# Editing a nanobody against a RelE/ParE family toxin

The target is a RelE/ParE family toxin from a type II toxin-antitoxin system of Nisaea; the sequence used may be a single domain of the protein. The site combines an exposed strand near the N-terminus with neighbouring helices, where small and hydrophobic side chains lie among charged ones.

Target sequence: MKWRLEIDARAAKELRTFPADIKARILRIGELLTEFGPENVGQPHVRHLKDKLWEIRASGRDGIGRALYFITEGRRIVILSVFIKKTRKAPDRETAKAIKRMLDHG

Starting nanobody: QVQLVESGGGLVQAGGSLRLSCAASGNIPDNYKMGWYRQTPGSQRELVATITTYSGDTAGNTNYVDSVKGRFTISGDNAKNTVYLQMSSLKPEDTAVYYCNLRRLVVRPGEDPDYWGQGTQVTVSS

A model of the two together, with the target as the first chain:
């Protein structure tokens, strides 16, 4: 059975502005999630944040890309928000944004 | 829009070789997976081999179904957005229609990630 990586339209707009190396690394980790299943991919690539929310962590030359995602019915992995931050903590703003978008996807 | 054009199929005796080519054109994404699938009448389309391309990478990740390991080799030319399948030591059970696929690594909900070629027949006679 095949896993599918999807992206919220608003997150897709956010991702378009990322440096190419960070974008490629996010998608490389997304490929691991779809190839092996999300239960078989762990640190340092992904971390559980809270409830249904997970984080891809992708290091590039000029920062750490973050993609917040959840797993939903139909073997779908949905990226809800993306950002680049110097710190390891996801900002409360980005977490709240991802949770709101998650509710739009059911 | 992505269009895929396959070539290189045909009739070959068991033990022989063929090289399939698939050229992608149109709005090619920066990060994608290309590969080959095959199908016999009455069966589902089966994965044969894939190669994943990331923006700026120098080597792709390859994957093969067990039945072709050691006999088939997938390779790519990123400058031409083209993948090749070198098939060696062909067996009658390799007879199938071979389809080129380009899969977007991420899509919007409801979008189909896959583009398919029209297929090329490979027939291996004993």
């Amino acid at each position: 059975m095949k896993w599918r990586l999807e992206i919220d339209a608003r997150a897709a707009k956010e991702l378009r502005t990322f440096p190419a190396d960070i974008k490629a690394r996010i998608l490389r980790i997304g490929e691991l999630l779809t190839e092996f299943g999300p239960e078989n991919v762990g640190q340092p690539h992904v971390r559980h944040l809270k409830d249904k929310l997970w984080e891809i962590r992708a290091s590039g030359r000029d920062g750490i890309g973050r993609a917040l995602y959840f797993i939903t019915e139909g073997r779908r992995i949905v990226i809800l928000s993306v950002f680049i931050k110097k710190t390891r903590k996801a900002p409360d703003r980005e977490t709240a944004k991802a949770i709101k978008r998650m509710l739009d996807h059911g | 829009q992505v269009q895929l054009v396959e070539s290189g199929g045909g009739l070959v005796q068991a033990g022989g070789s063929l090289r399939l080519s698939c050229a992608a054109s149109g709005n090619i994404p920066d990060n994608y997976k290309m590969g080959w699938y095959r199908q016999t009448p009455g069966s589902q389309r089966e994965l044969v081999a894939t190669i994943t391309t990331y923006s700026g990478d120098t080597a792709g990740n390859t994957n093969y179904v067990d039945s072709v390991k050691g006999r088939f080799t997938i390779s790519g030319d990123n400058a031409k957005n083209t993948v090749y399948l070198q098939m060696s030591s062909l067996k009658p059970e390799d007879t199938a229609v071979y389809y080129c696929n380009l899969r977007r690594l991420v899509v919007r909900p409801g979008e189909d990630p896959d583009y398919w070629g029209q297929g090329t027949q490979v027939t291996v006679s004993s």

Residues are numbered sequentially along each chain, without an antibody numbering scheme. In the starting design, the binder's CDR3 runs along the target strand, with V107 making backbone hydrogen bonds to target L5 and I7. CDR1 and CDR2 face a helix, where binder N31 and Y54 rest against target L27 and binder K33 forms a salt bridge with target E31.

All structures and effects on binding are computed, not measured. Each step edits the running best and is compared with it.

## Y54→D

Binder Y54, in CDR2, lies against target L27 and R28. Replacing it with aspartate is predicted to be deleterious, and no reliable pose emerges. A carboxylate could in principle pair with R28, but so short a side chain probably cannot replace the ring's cover of the helix.

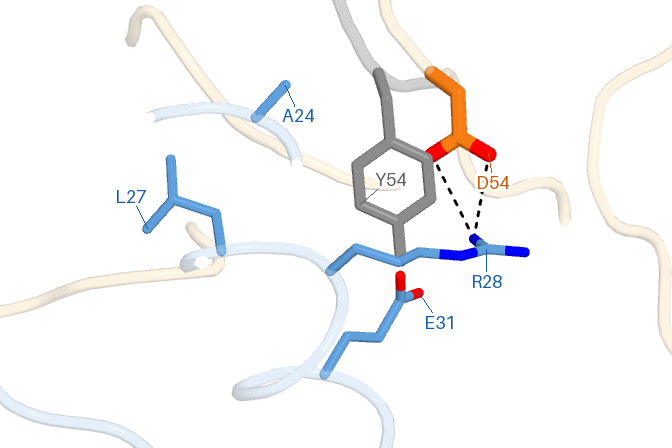
Y54→D beside target A24, L27, R28 and E31, with the old side chain in gray, the new one in orange and target residues in blue. Dashes in these pictures mark polar contacts in a single prediction; a bond that most other predictions lack is treated as absent in the text.

## R108→Y

In CDR3, binder R108 contacts target A9. With tyrosine here, predicted affinity rises. The ring reaches target I7 and A12 as well as A9, suggesting that it suits this shallow nonpolar patch. Elsewhere, binder R103 gains a hydrogen bond to the backbone of target W3, and binder V107 settles against target R4. The variant becomes the running best.

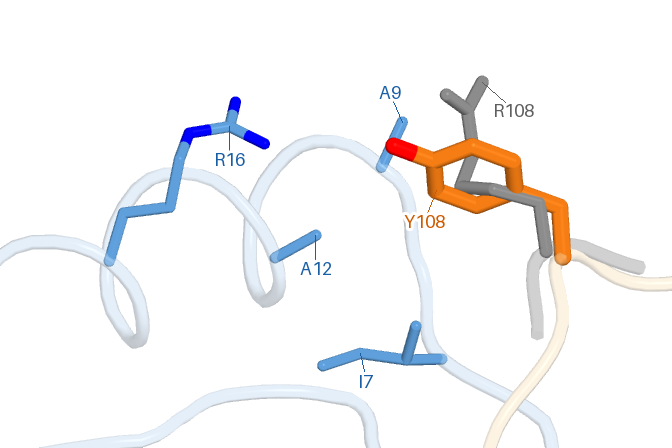
R108→Y with target I7, A9, A12 and R16.

## P113→Q

Binder P113, late in CDR3, rests against target R4. Glutamine is expected to reduce affinity sharply, and the complex cannot be placed with confidence. Proline restricts the backbone, so its removal may loosen a loop on which this particular design depends.

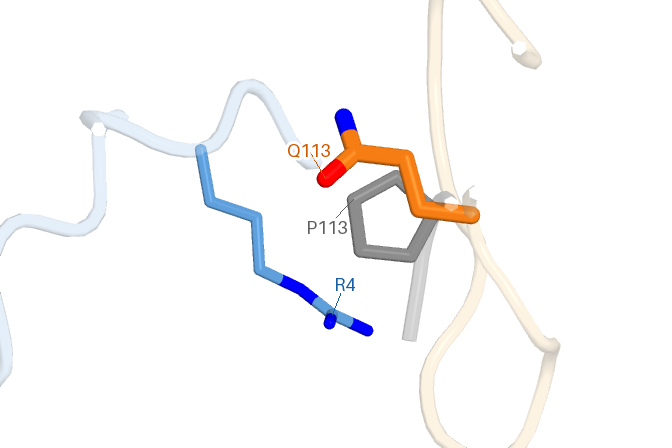
P113→Q next to target R4.

## V106→F

Binder V106 sits between the target's strand and helix, touching L5, E6, I7 and L27. The phenylalanine variant is predicted to bind much more weakly and has no dependable pose. The space is largely hydrophobic but probably too confined for an aromatic ring.

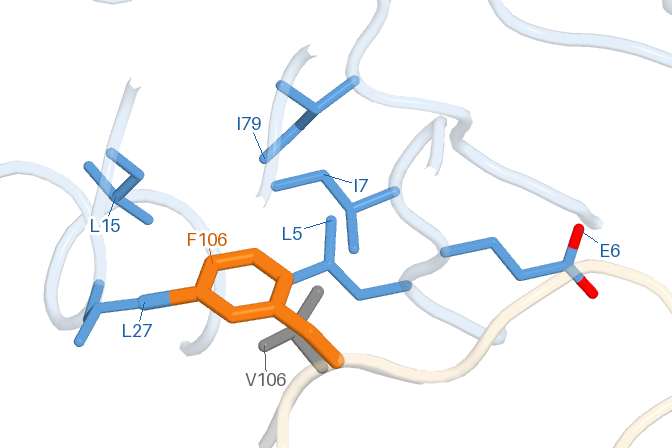
V106→F among target L5, E6, I7, L15, L27 and I79.

## L105→R

Binder L105, also in CDR3, only grazes target L5. Arginine is predicted to be strongly damaging, leaving the binding mode unresolved. So faint a contact does not explain the loss, although a charge may be hard to accommodate at the edge of the hydrophobic interface.

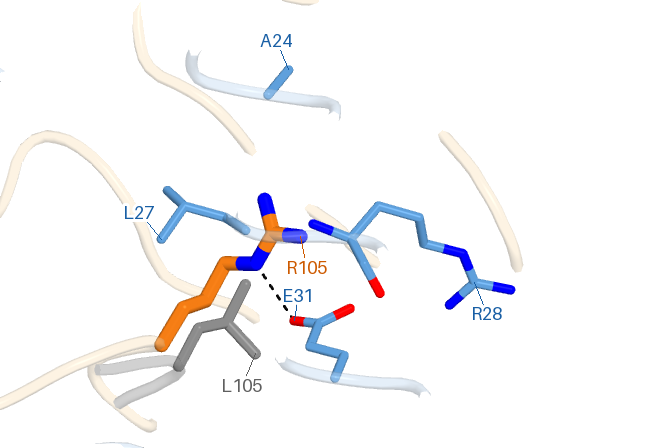
L105→R near target A24, L27, R28 and E31.

## Y54→K

In the running best, binder Y54 lies on target L27 and R28 and hydrogen-bonds to E31. Predicted affinity falls with lysine, and the pose is uncertain. Since both charges have now fared worse here, the likely cause is loss of the tyrosine's broad packing surface.

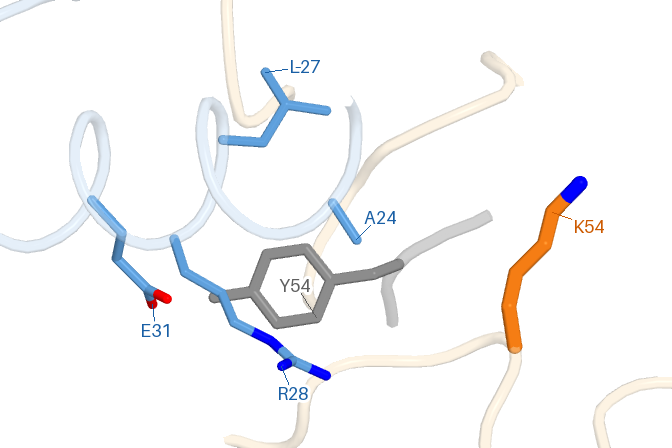
Y54→K laid onto the earlier design's pose, with target A24, L27, R28 and E31.

## L105→T

Threonine replaces binder L105, whose contact with target L5 is marginal. The edit is predicted to be severely deleterious, with no convincing pose. The contacts again offer little explanation, but the results for both a long charged residue and a short polar one suggest that leucine's greasy side chain helps seat CDR3.

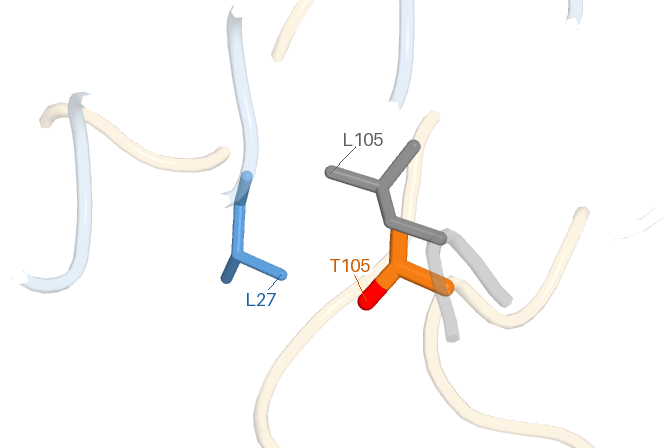
L105→T laid onto the earlier design's pose beside target L27.

## S55→P

Binder S55, in CDR2, brushes target A20 and A24. Proline is expected to enhance affinity. Its ring packs against A20, K23, A24 and L27, probably because the small alanines let a compact nonpolar residue approach the helix closely; it may also stiffen CDR2.

The interface shifts as well. Binder L105 now meets target L27 and E31, while three binder contacts disappear: the T52 hydrogen bond to E31, V106 with L27, and V107 with R4. The edit is carried forward alongside Y108.

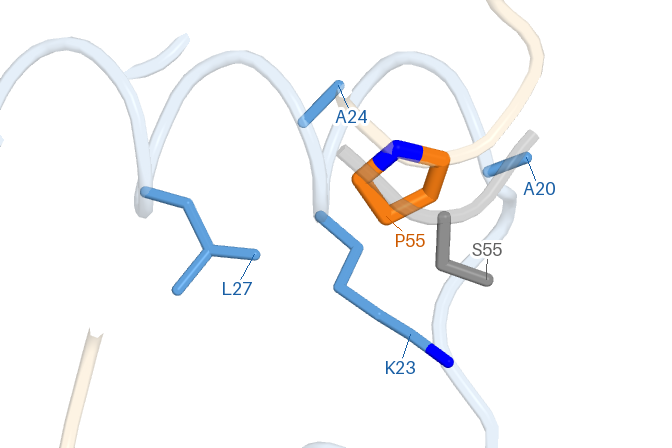
S55→P against target A20, K23, A24 and L27.

## P113→Q with proline at 55

Binder P113 still contacts target R4 when glutamine is tried again. This time the edit is predicted to be neutral, and the running best is unchanged. Q113 makes only glancing contact with target W3, R4 and L5. The two backgrounds differ only at binder position 55, so a better-anchored CDR2 may make the CDR3 proline dispensable.

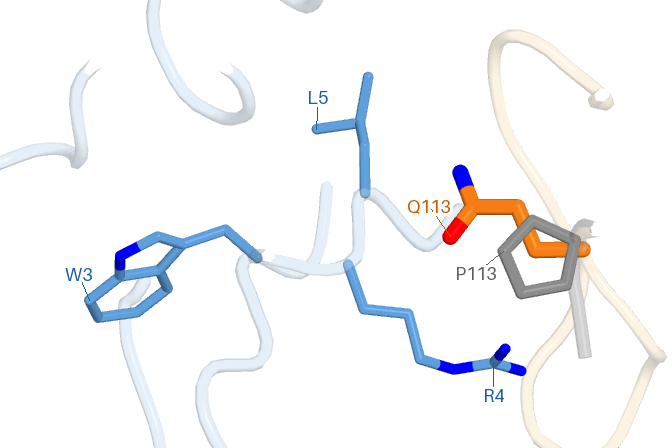
P113→Q with target W3, R4 and L5.

## Y54→S/P55→I/Y108→H

Binder Y54 now covers target A24, L27, R28 and E31, P55 covers A20, K23, A24 and L27, and Y108 covers I7, A9 and A12. Changing all three is predicted to weaken binding greatly, and no trustworthy pose results. Packing is probably disturbed in both loops, but the individual effects cannot be separated.

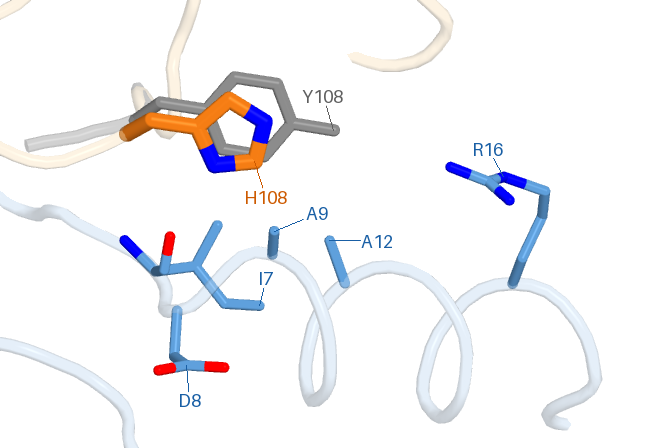
Y108→H with target I7, D8, A9, A12 and R16.

## Y54→F/G56→S/L105→W

These edits affect binder Y54 on the target helix, G56, which skims target A20, and L105, which lies against target L27 and E31. Predicted affinity falls steeply, without a settled pose. Losing the tyrosine hydroxyl, restricting a flexible glycine and inserting a bulky indole are all plausible causes, and none is isolated.

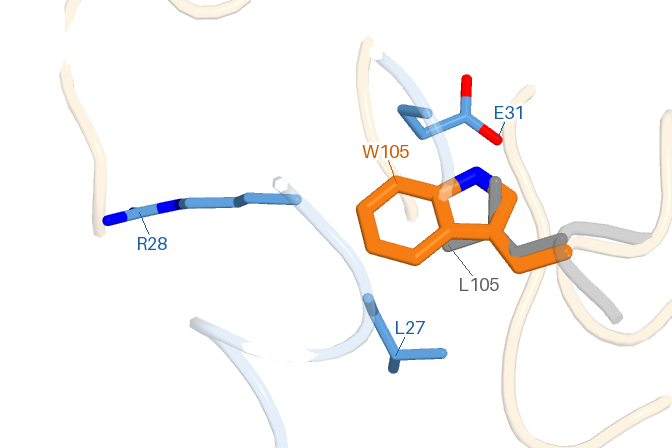
L105→W laid onto the earlier design's pose, with target L27, R28 and E31.

## R103→S/V107→R/Y108→S

Binder R103 hydrogen-bonds to the backbone of target W3, V107 pairs with the strand at L5 and I7, and Y108 covers I7, A9 and A12. The combination is predicted to be highly damaging and yields no reliable complex. It removes a hydrogen-bonding side chain and a ring while placing a positive charge near target R4, any of which might unseat CDR3.

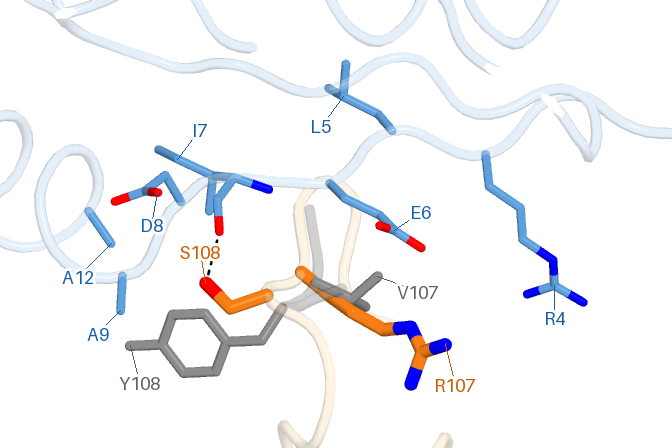
V107→R and Y108→S along target R4, L5, E6, I7, D8, A9 and A12.

## P55→T

Binder P55 fits against target A20, K23, A24 and L27. The threonine variant is predicted to bind more weakly. T55 retains only light contact with the two alanines, and the shifts that accompanied proline reverse: binder L105 leaves target L27 and E31, while the T52, V106 and V107 contacts return. This resemblance to serine supports the idea that proline sets how the binder sits on the helix.

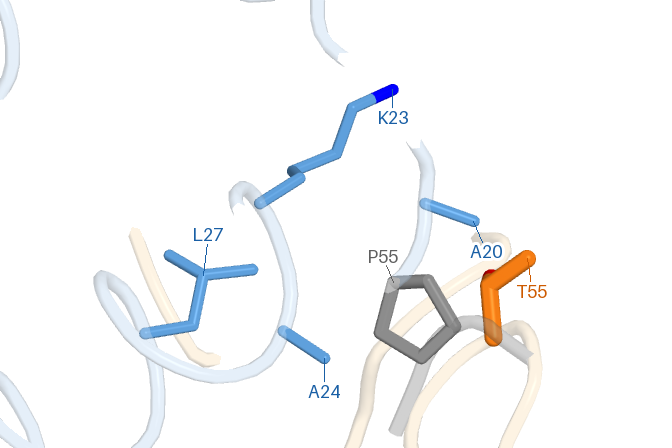
P55→T facing target A20, K23, A24 and L27.

## L105→T/Y108→F/P113→E

Within CDR3, binder L105 touches target L27 and E31, Y108 touches I7, A9 and A12, and P113 touches R4. Together the edits are expected to reduce affinity substantially, and the pose is undetermined. L105→T is a suspect given its earlier result alone, although that background was different and the other edits may contribute.

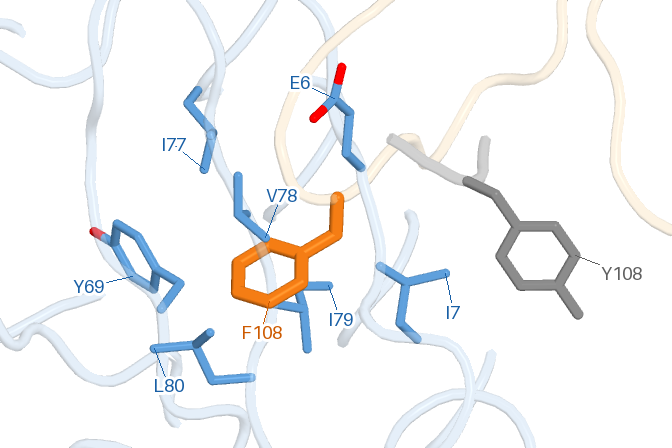
Y108→F laid onto the earlier design's pose, with target E6, I7, Y69, I77, V78, I79 and L80.

## V106→I/Y108→R/P113→Q

Binder V106 contacts target L5, E6 and I7, Y108 lies over I7, A9 and A12, and P113 meets R4. This combination, which restores the original arginine at 108, is predicted to be beneficial and becomes the running best.

I106 packs on target L5 and I7 and reaches L27, bridging strand and helix. R108 keeps only the A9 contact and sits near the like charge of target R16. Q113 lightly touches R4 and L5, and binder R103 loses its bond to target W3. Isoleucine's extra carbon offers an attractive explanation, especially as P113→Q alone was neutral, but no variant isolates it.

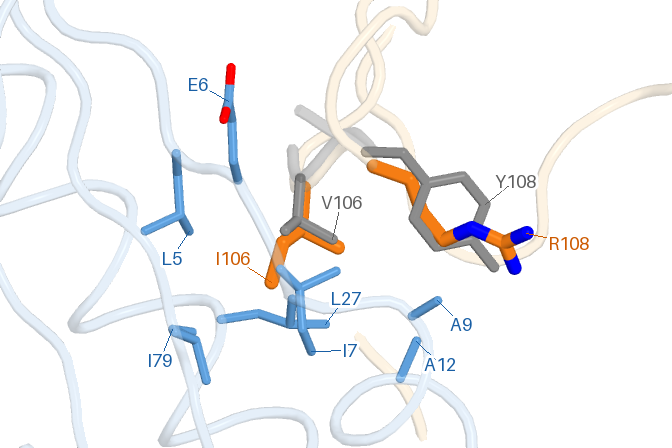
V106→I and Y108→R with target L5, E6, I7, A9, A12, L27 and I79.

## Y54→R

Binder Y54 spans target A24, L27, R28 and E31, and hydrogen-bonds to the last of these. With arginine, predicted affinity drops markedly. R54 scarcely reaches A24, and binder P55 loses target A20, K23 and A24. As with aspartate and lysine, a charged side chain seems unable to replace the ring, and here the neighbouring packing is lost too.

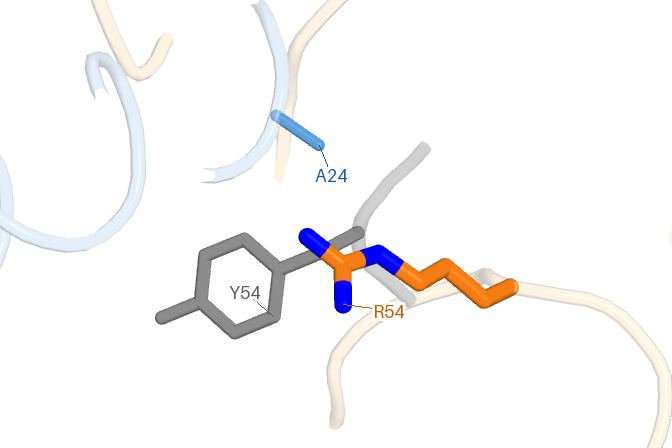
Y54→R beside target A24, with the old binder laid onto the new pose.

## V107→T

Binder V107 pairs through its backbone with target L5 and I7 and packs against R4 and E6. Threonine is predicted to be tolerated, with essentially no change, so valine stays. T107 preserves the pairing and adds hydrogen bonds to target R4 and the L5 backbone. Its similar β-branched shape probably suits the strand, with polar contacts offsetting lost packing.

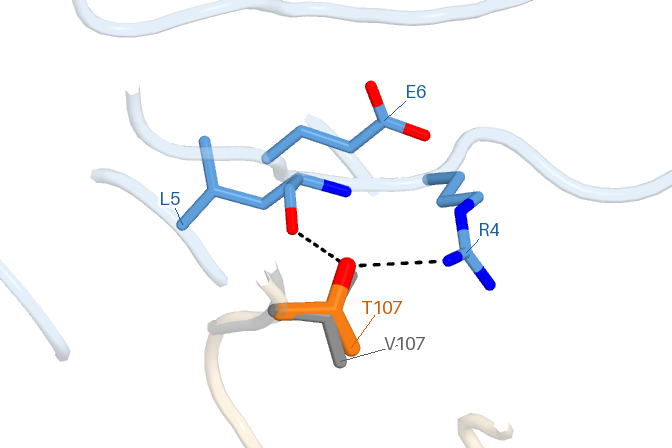
V107→T alongside target R4, L5 and E6.

## V107→Y

Tyrosine next replaces binder V107, on the strand beside target R4 and E6. The variant is predicted to bind far more weakly. Y107 nevertheless keeps the backbone pairing, contacts R4, L5 and E6, and hydrogen-bonds to R4. Binder E111 loses its backbone hydrogen bond to R4, so the ring may displace the adjoining loop, though the contacts only partly explain so large an effect.

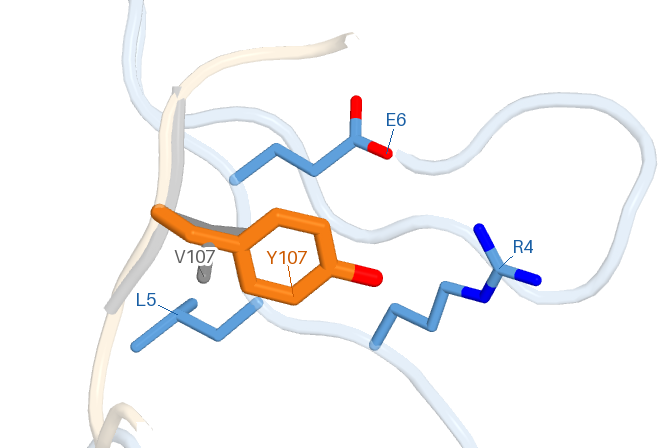
V107→Y alongside target R4, L5 and E6.

## Y54→E/I106→L/R108→W

Binder Y54 packs on the helix and bonds to target E31, I106 bridges L5, I7 and L27, and R108 touches A9 near R16. The three edits together are predicted to be strongly deleterious, with no credible pose. Another charge at 54 fits the earlier losses, but the altered branching at 106 or the bulk at 108 could also matter.

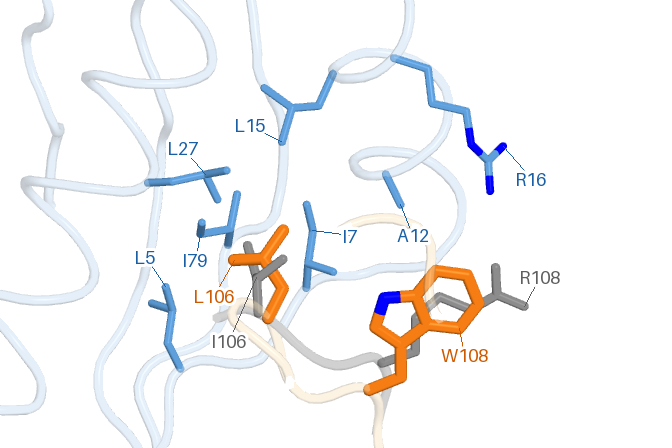
I106→L and R108→W with target L5, I7, A12, L15, R16, L27 and I79.

## The resulting design

The best design overall carries S55→P/V106→I/P113→Q, with position 108 back to arginine. It is predicted to bind much more tightly than the starting nanobody, although confidence in its modelled interface is only moderate.

Final nanobody: QVQLVESGGGLVQAGGSLRLSCAASGNIPDNYKMGWYRQTPGSQRELVATITTYPGDTAGNTNYVDSVKGRFTISGDNAKNTVYLQMSSLKPEDTAVYYCNLRRLIVRPGEDQDYWGQGTQVTVSS

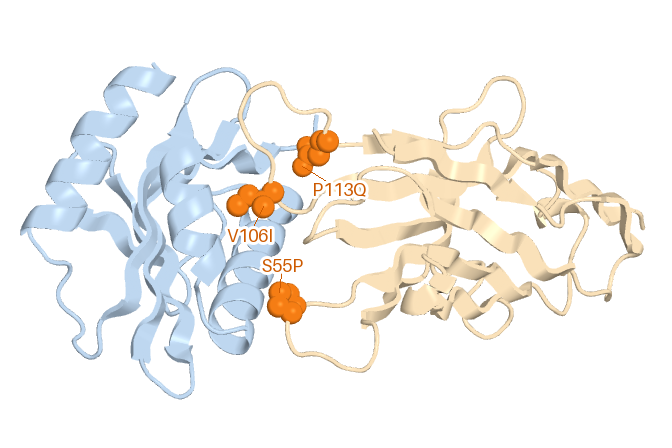
The whole final complex, with the target in pale blue, the binder in pale orange and side chains that differ from the start as orange spheres.

## What the target wants from a binder

The predictions favor a binder that holds the strand and the helix together. On the strand, binder position 107 pairs with the backbone of target L5 and I7 and suits a small β-branched residue, valine or threonine. Beside it, position 106 favors a medium aliphatic side chain, with isoleucine reaching target L5, I7 and L27 in the best design.

On the helix, the predictions favor tyrosine at binder position 54, covering target L27 and R28 and bonding to E31, with proline at 55 against A20, K23, A24 and L27. Leucine at 105 adds to the cover of L27. Salt bridges from binder K33 to target E31 and from binder D57 to target R28 flank this packing, although neither binder residue was varied.

Positions 108 and 113 depend on context. Tyrosine at 108 is predicted to help in the starting background, yet the best design has arginine, and glutamine at 113 appears acceptable only in designs with P55. The changes to avoid, on these predictions, are charges at 54, arginine or threonine at 105, small polar residues at 55, and aromatic bulk at 106 or 107.